# Designing a minibinder against a Pseudomonas Rieske protein

The target is a Rieske domain-containing protein from Pseudomonas.

Target sequence: MSEFVKVACVGDIEPGNGITVDLGGTPVALFNVDGRYFAIHNTCPHEDGSLGEGILCDNVVICPVHAYEFDVTSGECLTEPAYQVEQFEVRVDGNDILLRQSSDV

Starting binder sequence: SEAAAEAELFQAMKEERFEEARRLLRMMREEVRIYARYHRAPPGLSPEERVRELLEYLDRAERFLRRLEEKARRR

Predicted structure:
Amino acid sequence: MSEFVKVACVGDIEPGNGITVDLGGTPVALFNVDGRYFAIHNTCPHEDGSLGEGILCDNVVICPVHAYEFDVTSGECLTEPAYQVEQFEVRVDGNDILLRQSSDV
Amino acid sequence: SEAAAEAELFQAMKEERFEEARRLLRMMREEVRIYARYHRAPPGLSPEERVRELLEYLDRAERFLRRLEEKARRR
């Protein structure tokens, strides 16, 4: 059973932005979408781009390598629906942003 | 190089330098058109396939640039 781990503070991520954080050796892209936080695996499955370094517009981030688009709320690739990235559970506790690997997979 | 131009376009988009991003897109499309006109290659992983991949990338980048511009206008 994985536990929630603090990976960032609320102030580390402005609305409309994302960052890459580490969850026990796993790179995770964490996004602030109008005050709601979503987390997906950082590695784009197409050519290993860093999604946390991409550009976020609303719920969609583009990968910096080949501009593949991902919905950060679902992990789905909008460019190629066969691609999917793992989602992570996000909890905000006061000023702390906590992550946990999803147990439903 | 293609990689350098792609990085410059991405940086312009990230910094919301919209006019520059559009100029880069136009320049990159013209470069692809010139490449396609003067190169012929056998079937397989070929200049034609490379042209297609480049054009698809540019189409995705342009679509996303339009989303960014729309969002910036609403601010």

However plausible, the structures and binding effects described here are computed predictions, not measurements.

## Helix 1 and the middle of helix 4

The first step makes the replacement A7P in binder helix 1, and the binder is predicted to hold more loosely. Neither alanine nor proline keeps in contact with the target, and the only new contact, between binder R67 and target C57, does not explain the loss. The starting sequence remains the working design.

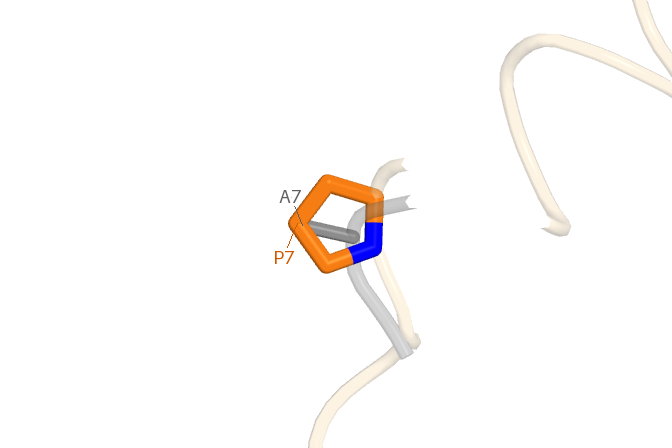
A7P, with the old side chain gray and the new one orange; target residues, blue in other close-ups, are too distant to draw. Throughout, dashed lines are the polar contacts of just the one model drawn; the discussion ignores those that don't recur across predictions.

For F10M with R60K, the computed binding outlook is neutral. Binder F10 lies against target G54, I55, I62 and P64, whereas methionine meets target P64 and A67. In helix 4, lysine preserves the arginine's hydrogen bond to the backbone of target H66 but loses target Y68. Each replacement retains its position's chemical character, which may explain the tolerance. Neither is adopted.

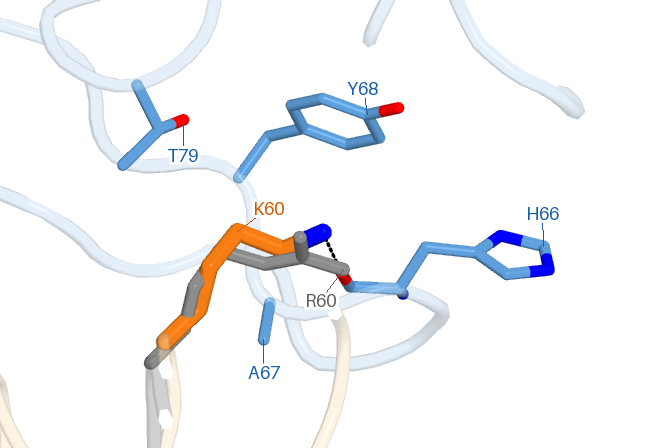
R60K beside target H66, A67, Y68 and T79.

The predicted affinity of the F10S variant falls far behind that of the working design. The complex can no longer be modelled reliably, so the new contacts are unknown. A small, polar serine presumably cannot cover the nonpolar surface that phenylalanine occupies.

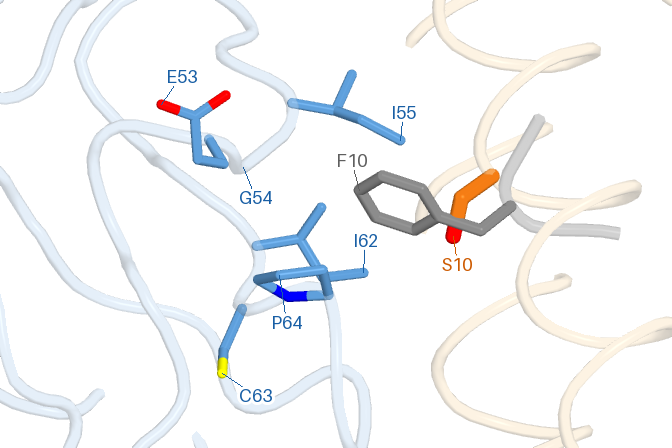
F10S with target E53, G54, I55, I62, C63 and P64.

The variant carrying E2P and M28L shows better binding in the prediction and becomes the working design. Neither position, in helices 1 and 2 respectively, touches the target steadily before or after, so contacts offer no explanation. Proline often suits the start of a helix and leucine its body, but any benefit to the fold is conjecture.

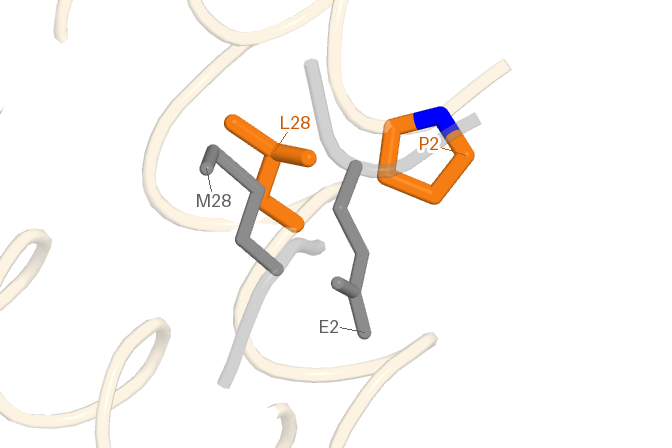
E2P and M28L, with no target residue near enough to draw.

## The binder face opposite target I55 and A67

M13W with R60L ranks as a heavy loser for predicted binding. Tryptophan rests against target I55 and I62, where methionine only grazes the former. Leucine stays beside target A67 and Y68 but cannot donate the hydrogen bond to target H66, and binder F10 loses target G54, I62 and C63. The missing bond, crowding by tryptophan, or both may be responsible.

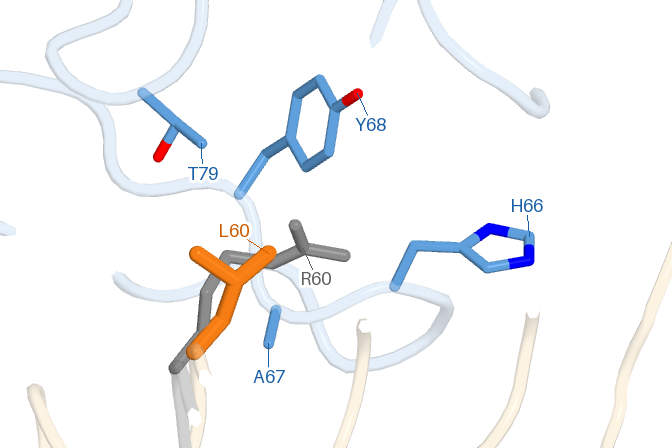
R60L facing target H66, A67, Y68 and T79.

Together, K14I and F64A appear highly detrimental to modelled binding. Isoleucine keeps the contact with target I55 but forfeits lysine's hydrogen bond to the backbone of target E53. Binder F64 spans target I55, C57, I62 and E69, while alanine retains only the I62 packing, alongside a backbone hydrogen bond to target E69. Uncovering this largely nonpolar patch is probably costly, although the step does not separate the replacements.

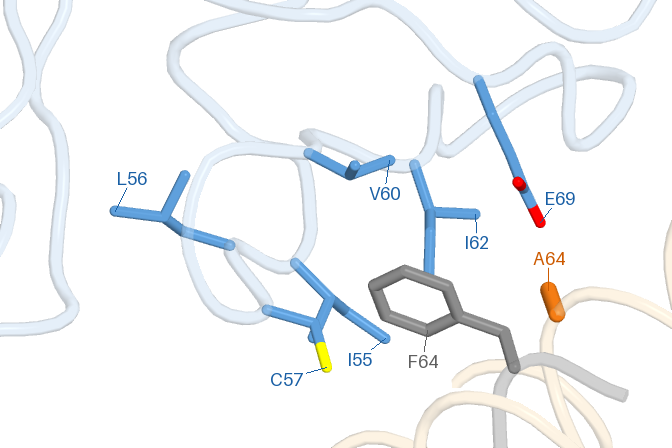
F64A among target I55, L56, C57, V60, I62 and E69.

With Y57W and K71V, the binder is expected to be looser than the working design. Tyrosine touches target H66 and A67; tryptophan gives up the latter and donates a hydrogen bond to the backbone of target V65. Valine stays against target C57 but cannot reproduce lysine's salt bridge to target D58. The new bond seems insufficient to offset these losses.

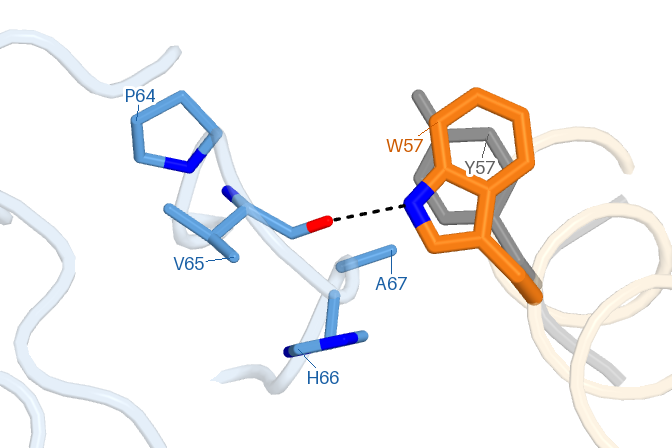
Y57W next to target P64, V65, H66 and A67.

For K14A with Y57M, the predicted outlook is negative. Alanine still reaches target I55, but the hydrogen bond to target E53 disappears. Methionine keeps target H66 and loses target A67, while binder F10 slips from target G54 and C63. The cost could arise at either replaced position.

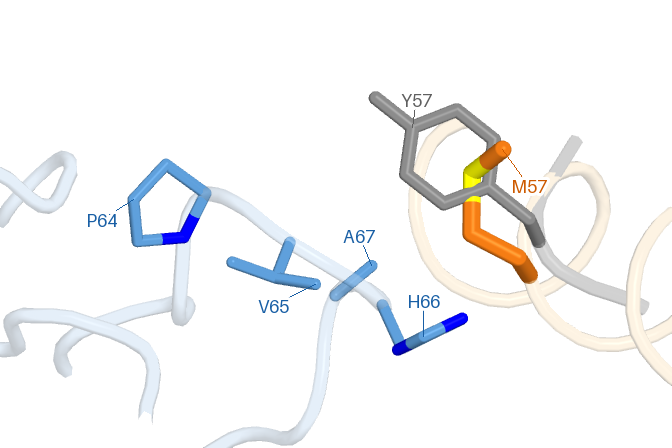
Y57M with target P64, V65, H66 and A67.

## Helix 4 opposite target C57, A67 and E69

The computed affinity of the variant with R60A and R67E comes out far behind, and no dependable arrangement of the complex emerges. In the working design, binder R60 bonds to the backbone of target H66 and binder R67 forms a salt bridge with target E69. Alanine has no side-chain donor, and glutamate would set like charges together, so both interactions are presumably lost.

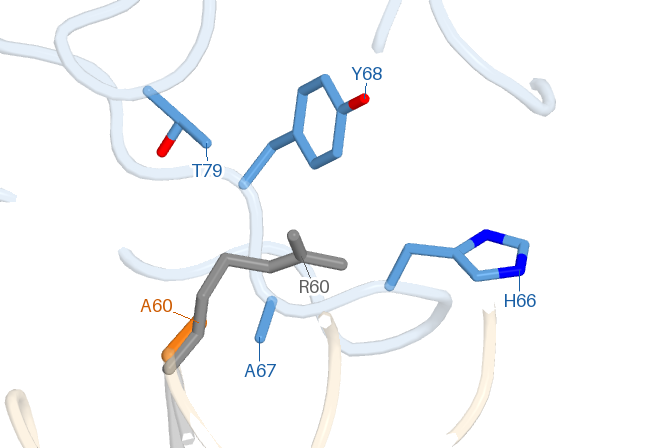
R60A shown with target H66, A67, Y68 and T79.

A61S with R67L counts as a loser for predicted binding. Serine, like the alanine before it, merely brushes target A67. Leucine removes the salt bridge to target E69 and scarcely reaches target C57, and binder F64 also loses touch with target E69. The contacts point toward position 67, though a cost from serine cannot be excluded.

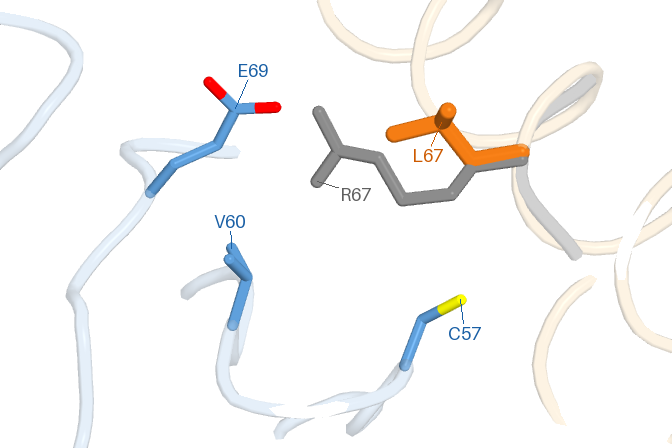
R67L near target C57, V60 and E69.

The pair Y57V and R67W appears detrimental to computed binding. Valine holds on to target H66 but not A67. Tryptophan spreads over target C57, D58 and V60 in place of the salt bridge to target E69. Wider coverage at this position apparently does not repay what the pair removes.

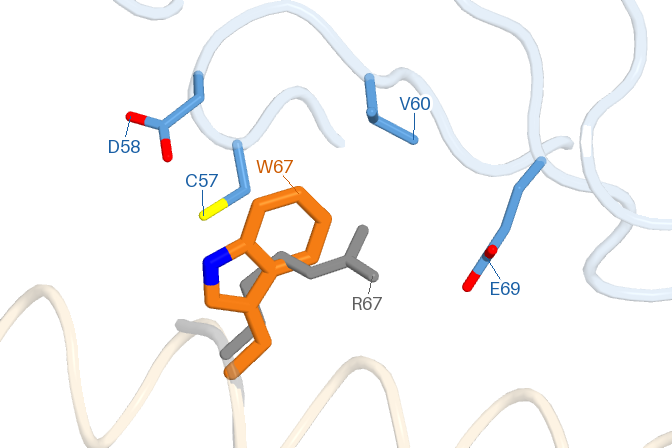
R67W with target C57, D58, V60 and E69.

With A61W and R67L, the binder is predicted to be on par with the working design, which stays unchanged. Leucine again sacrifices the salt bridge, but tryptophan reaches target I55, I62 and A67 from a position where alanine makes almost no contact. This variant differs from the one with A61S and R67L only at position 61, suggesting that tryptophan supplies compensating packing that serine cannot.

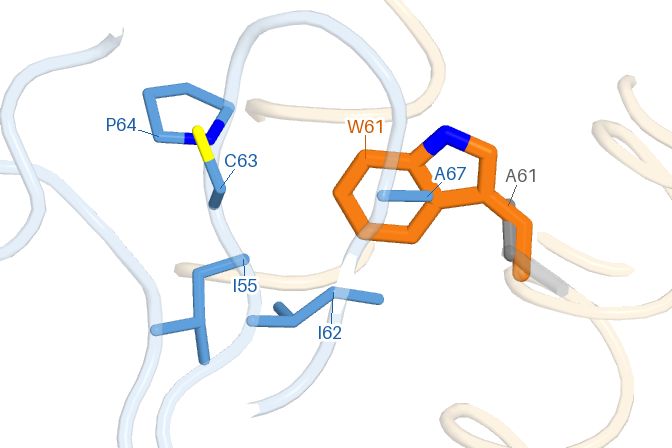
A61W among target I55, I62, C63, P64 and A67.

## Helix 3 and the following loop

For V32P, in binder helix 3, the modelled binding outlook is positive, and the replacement joins the working design. Neither valine nor proline has a lasting target contact. Farther along the chain, however, binder H39 now meets target H66, while binder R40 lies against target V65 and bonds to the backbone of target E47. Proline restricts the backbone and may thereby steer this loop toward the target.

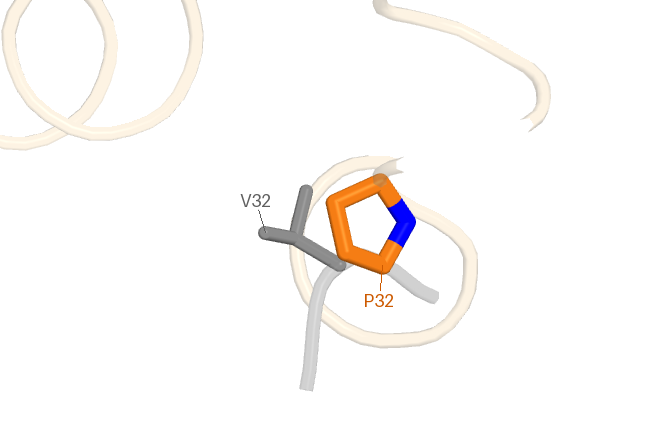
V32P, with no target residue within drawing distance.

The predicted affinity of the variant with H39Y and R40Y comes out even, and the pair is not kept. Both tyrosines maintain contact with target H66, and the backbone hydrogen bond from position 40 to that residue survives. Binder Y40 leaves target V65 and leans on target E47 instead of bonding to it. The loop's placement may matter more than its exact side chains.

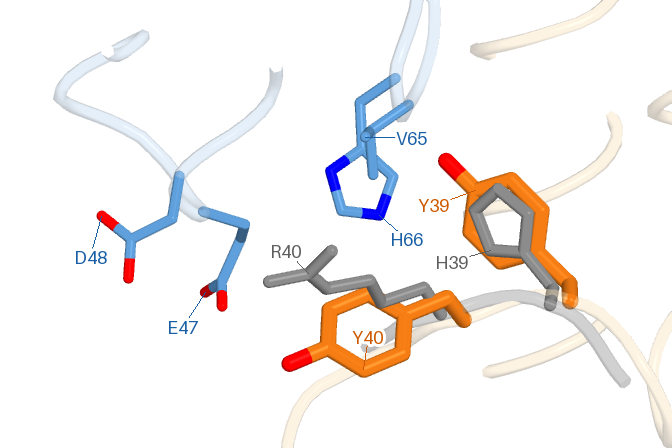
H39Y and R40Y beside target E47, D48, V65 and H66.

## Helices 1, 2 and 4 and the surface around target P64

The variant with A7P and R22Y shows better predicted binding, and both replacements are carried forward. Neither site contacts the target steadily in either form, but binder M13 settles against target I55 and binder K71 against target D58, suggesting an indirect effect. A7P alone is unfavorable in the starting sequence, so the difference may come from R22Y or from the replacements adopted since.

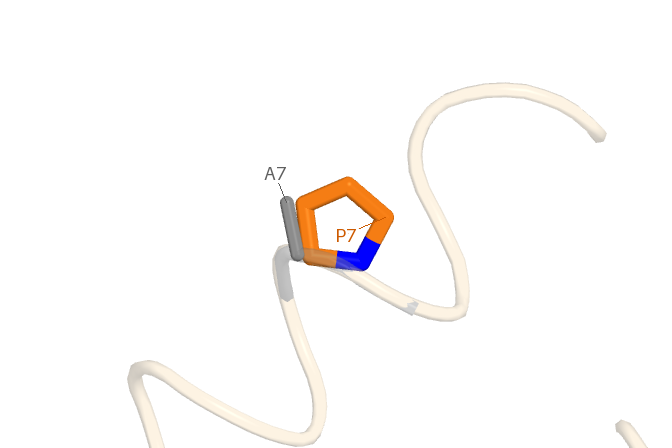
A7P, with no target residue close enough to appear.

F10E with K71Q is a heavy loser for expected binding. Phenylalanine covers target G54, I55, I62, C63 and P64, of which glutamate keeps only P64. Glutamine touches target C57 but loses the salt bridge to target D58. A charge is probably ill suited to the nonpolar patch, and the broken ion pair may add to the penalty.

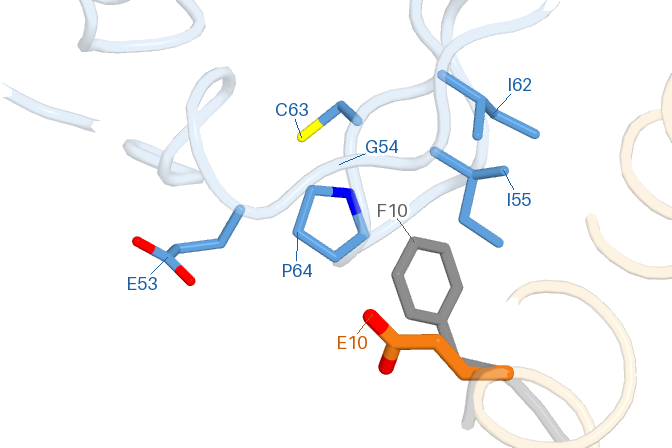
F10E facing target E53, G54, I55, I62, C63 and P64.

A61Y appears strongly detrimental to predicted binding. Tyrosine presses against target I62 and A67, which alanine only skims, and bonds to the backbone of target P64. Meanwhile binder F10, H39 and Y57 lose target I62, H66 and V65, respectively. Size alone is an unlikely explanation, since tryptophan is tolerated alongside R67L in an earlier design. Tyrosine's particular geometry may disturb its neighbors in the present one.

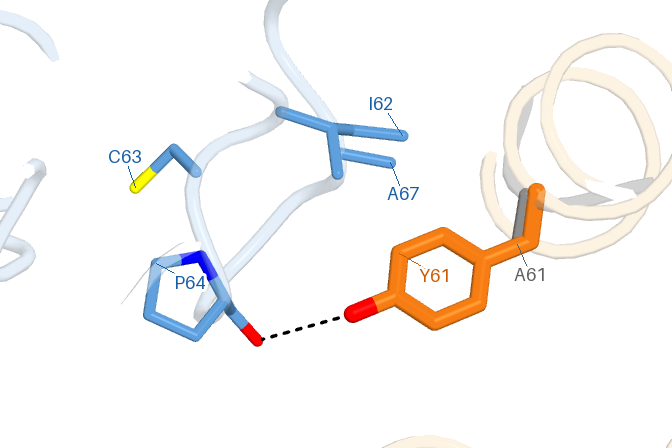
A61Y with target I62, C63, P64 and A67.

With F10I and K14Y, the binder is predicted to be far looser. Isoleucine retains only target P64 from the phenylalanine's patch, and tyrosine stays on target I55 without lysine's bond to target E53. Nonpolar character alone may be insufficient at position 10, although either replacement could account for the loss.

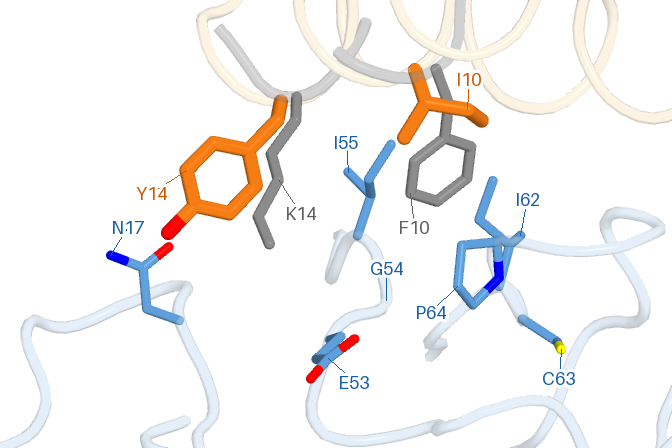
F10I and K14Y near target N17, E53, G54, I55, I62, C63 and P64.

For Y57F with R67E, the computed outlook is negative. Phenylalanine preserves tyrosine's contacts with target V65, H66 and A67. Glutamate loses the salt bridge to target E69 and only grazes target C57, while binder F10 loses target I62. Charge reversal is the likelier cause, though it is not tested alone.

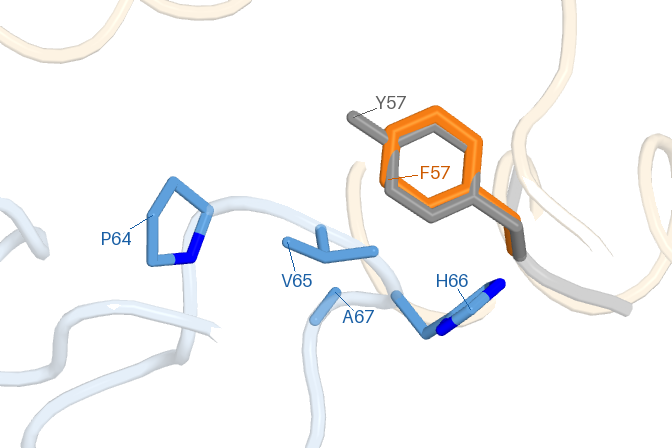
Y57F beside target P64, V65, H66 and A67.

## The interface as a whole

The best design carries E2P, A7P, R22Y, M28L and V32P. It is predicted to bind far better than the starting binder, through a confidently modelled interface.

Final binder sequence: SPAAAEPELFQAMKEERFEEAYRLLRMLREEPRIYARYHRAPPGLSPEERVRELLEYLDRAERFLRRLEEKARRR

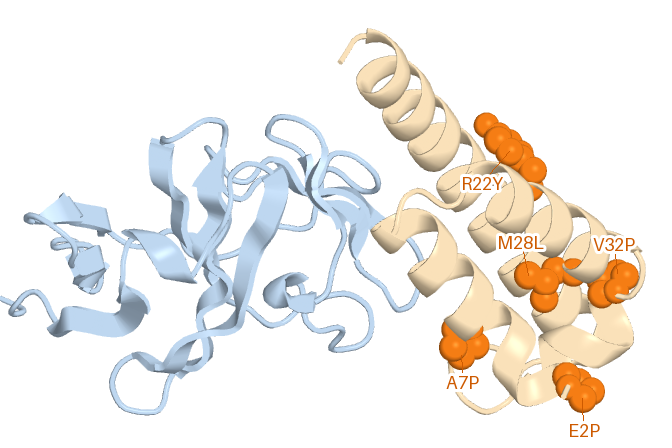
The final complex, with the target pale blue, the binder pale orange and side chains that differ from the start as orange spheres.

The predictions favor broad nonpolar side chains over target I55, C57, I62 and P64, supplied by binder F10 and F64 with support from M13 and L68. They also favor a tyrosine-like ring at binder position 57, against target V65, H66 and A67. Around this core, binder K14 and R60 donate hydrogen bonds to the backbones of target E53 and H66, while positively charged binder R67 and K71 pair with target E69 and D58. Binder H39 and R40 extend the interface around target H66, where a pair of tyrosines serves about equally well.

The predictions argue against serine at binder position 10 and tyrosine at 61. Paired replacements also suggest avoiding glutamate or isoleucine at 10, alanine at 64, a negative charge at 67, and loss of the basic side chains at 14, 60 and 71. Every retained replacement lies outside steady contact with the target, so the favored approach is to preserve the aromatic core and its charged rim while adjusting the scaffold that presents them.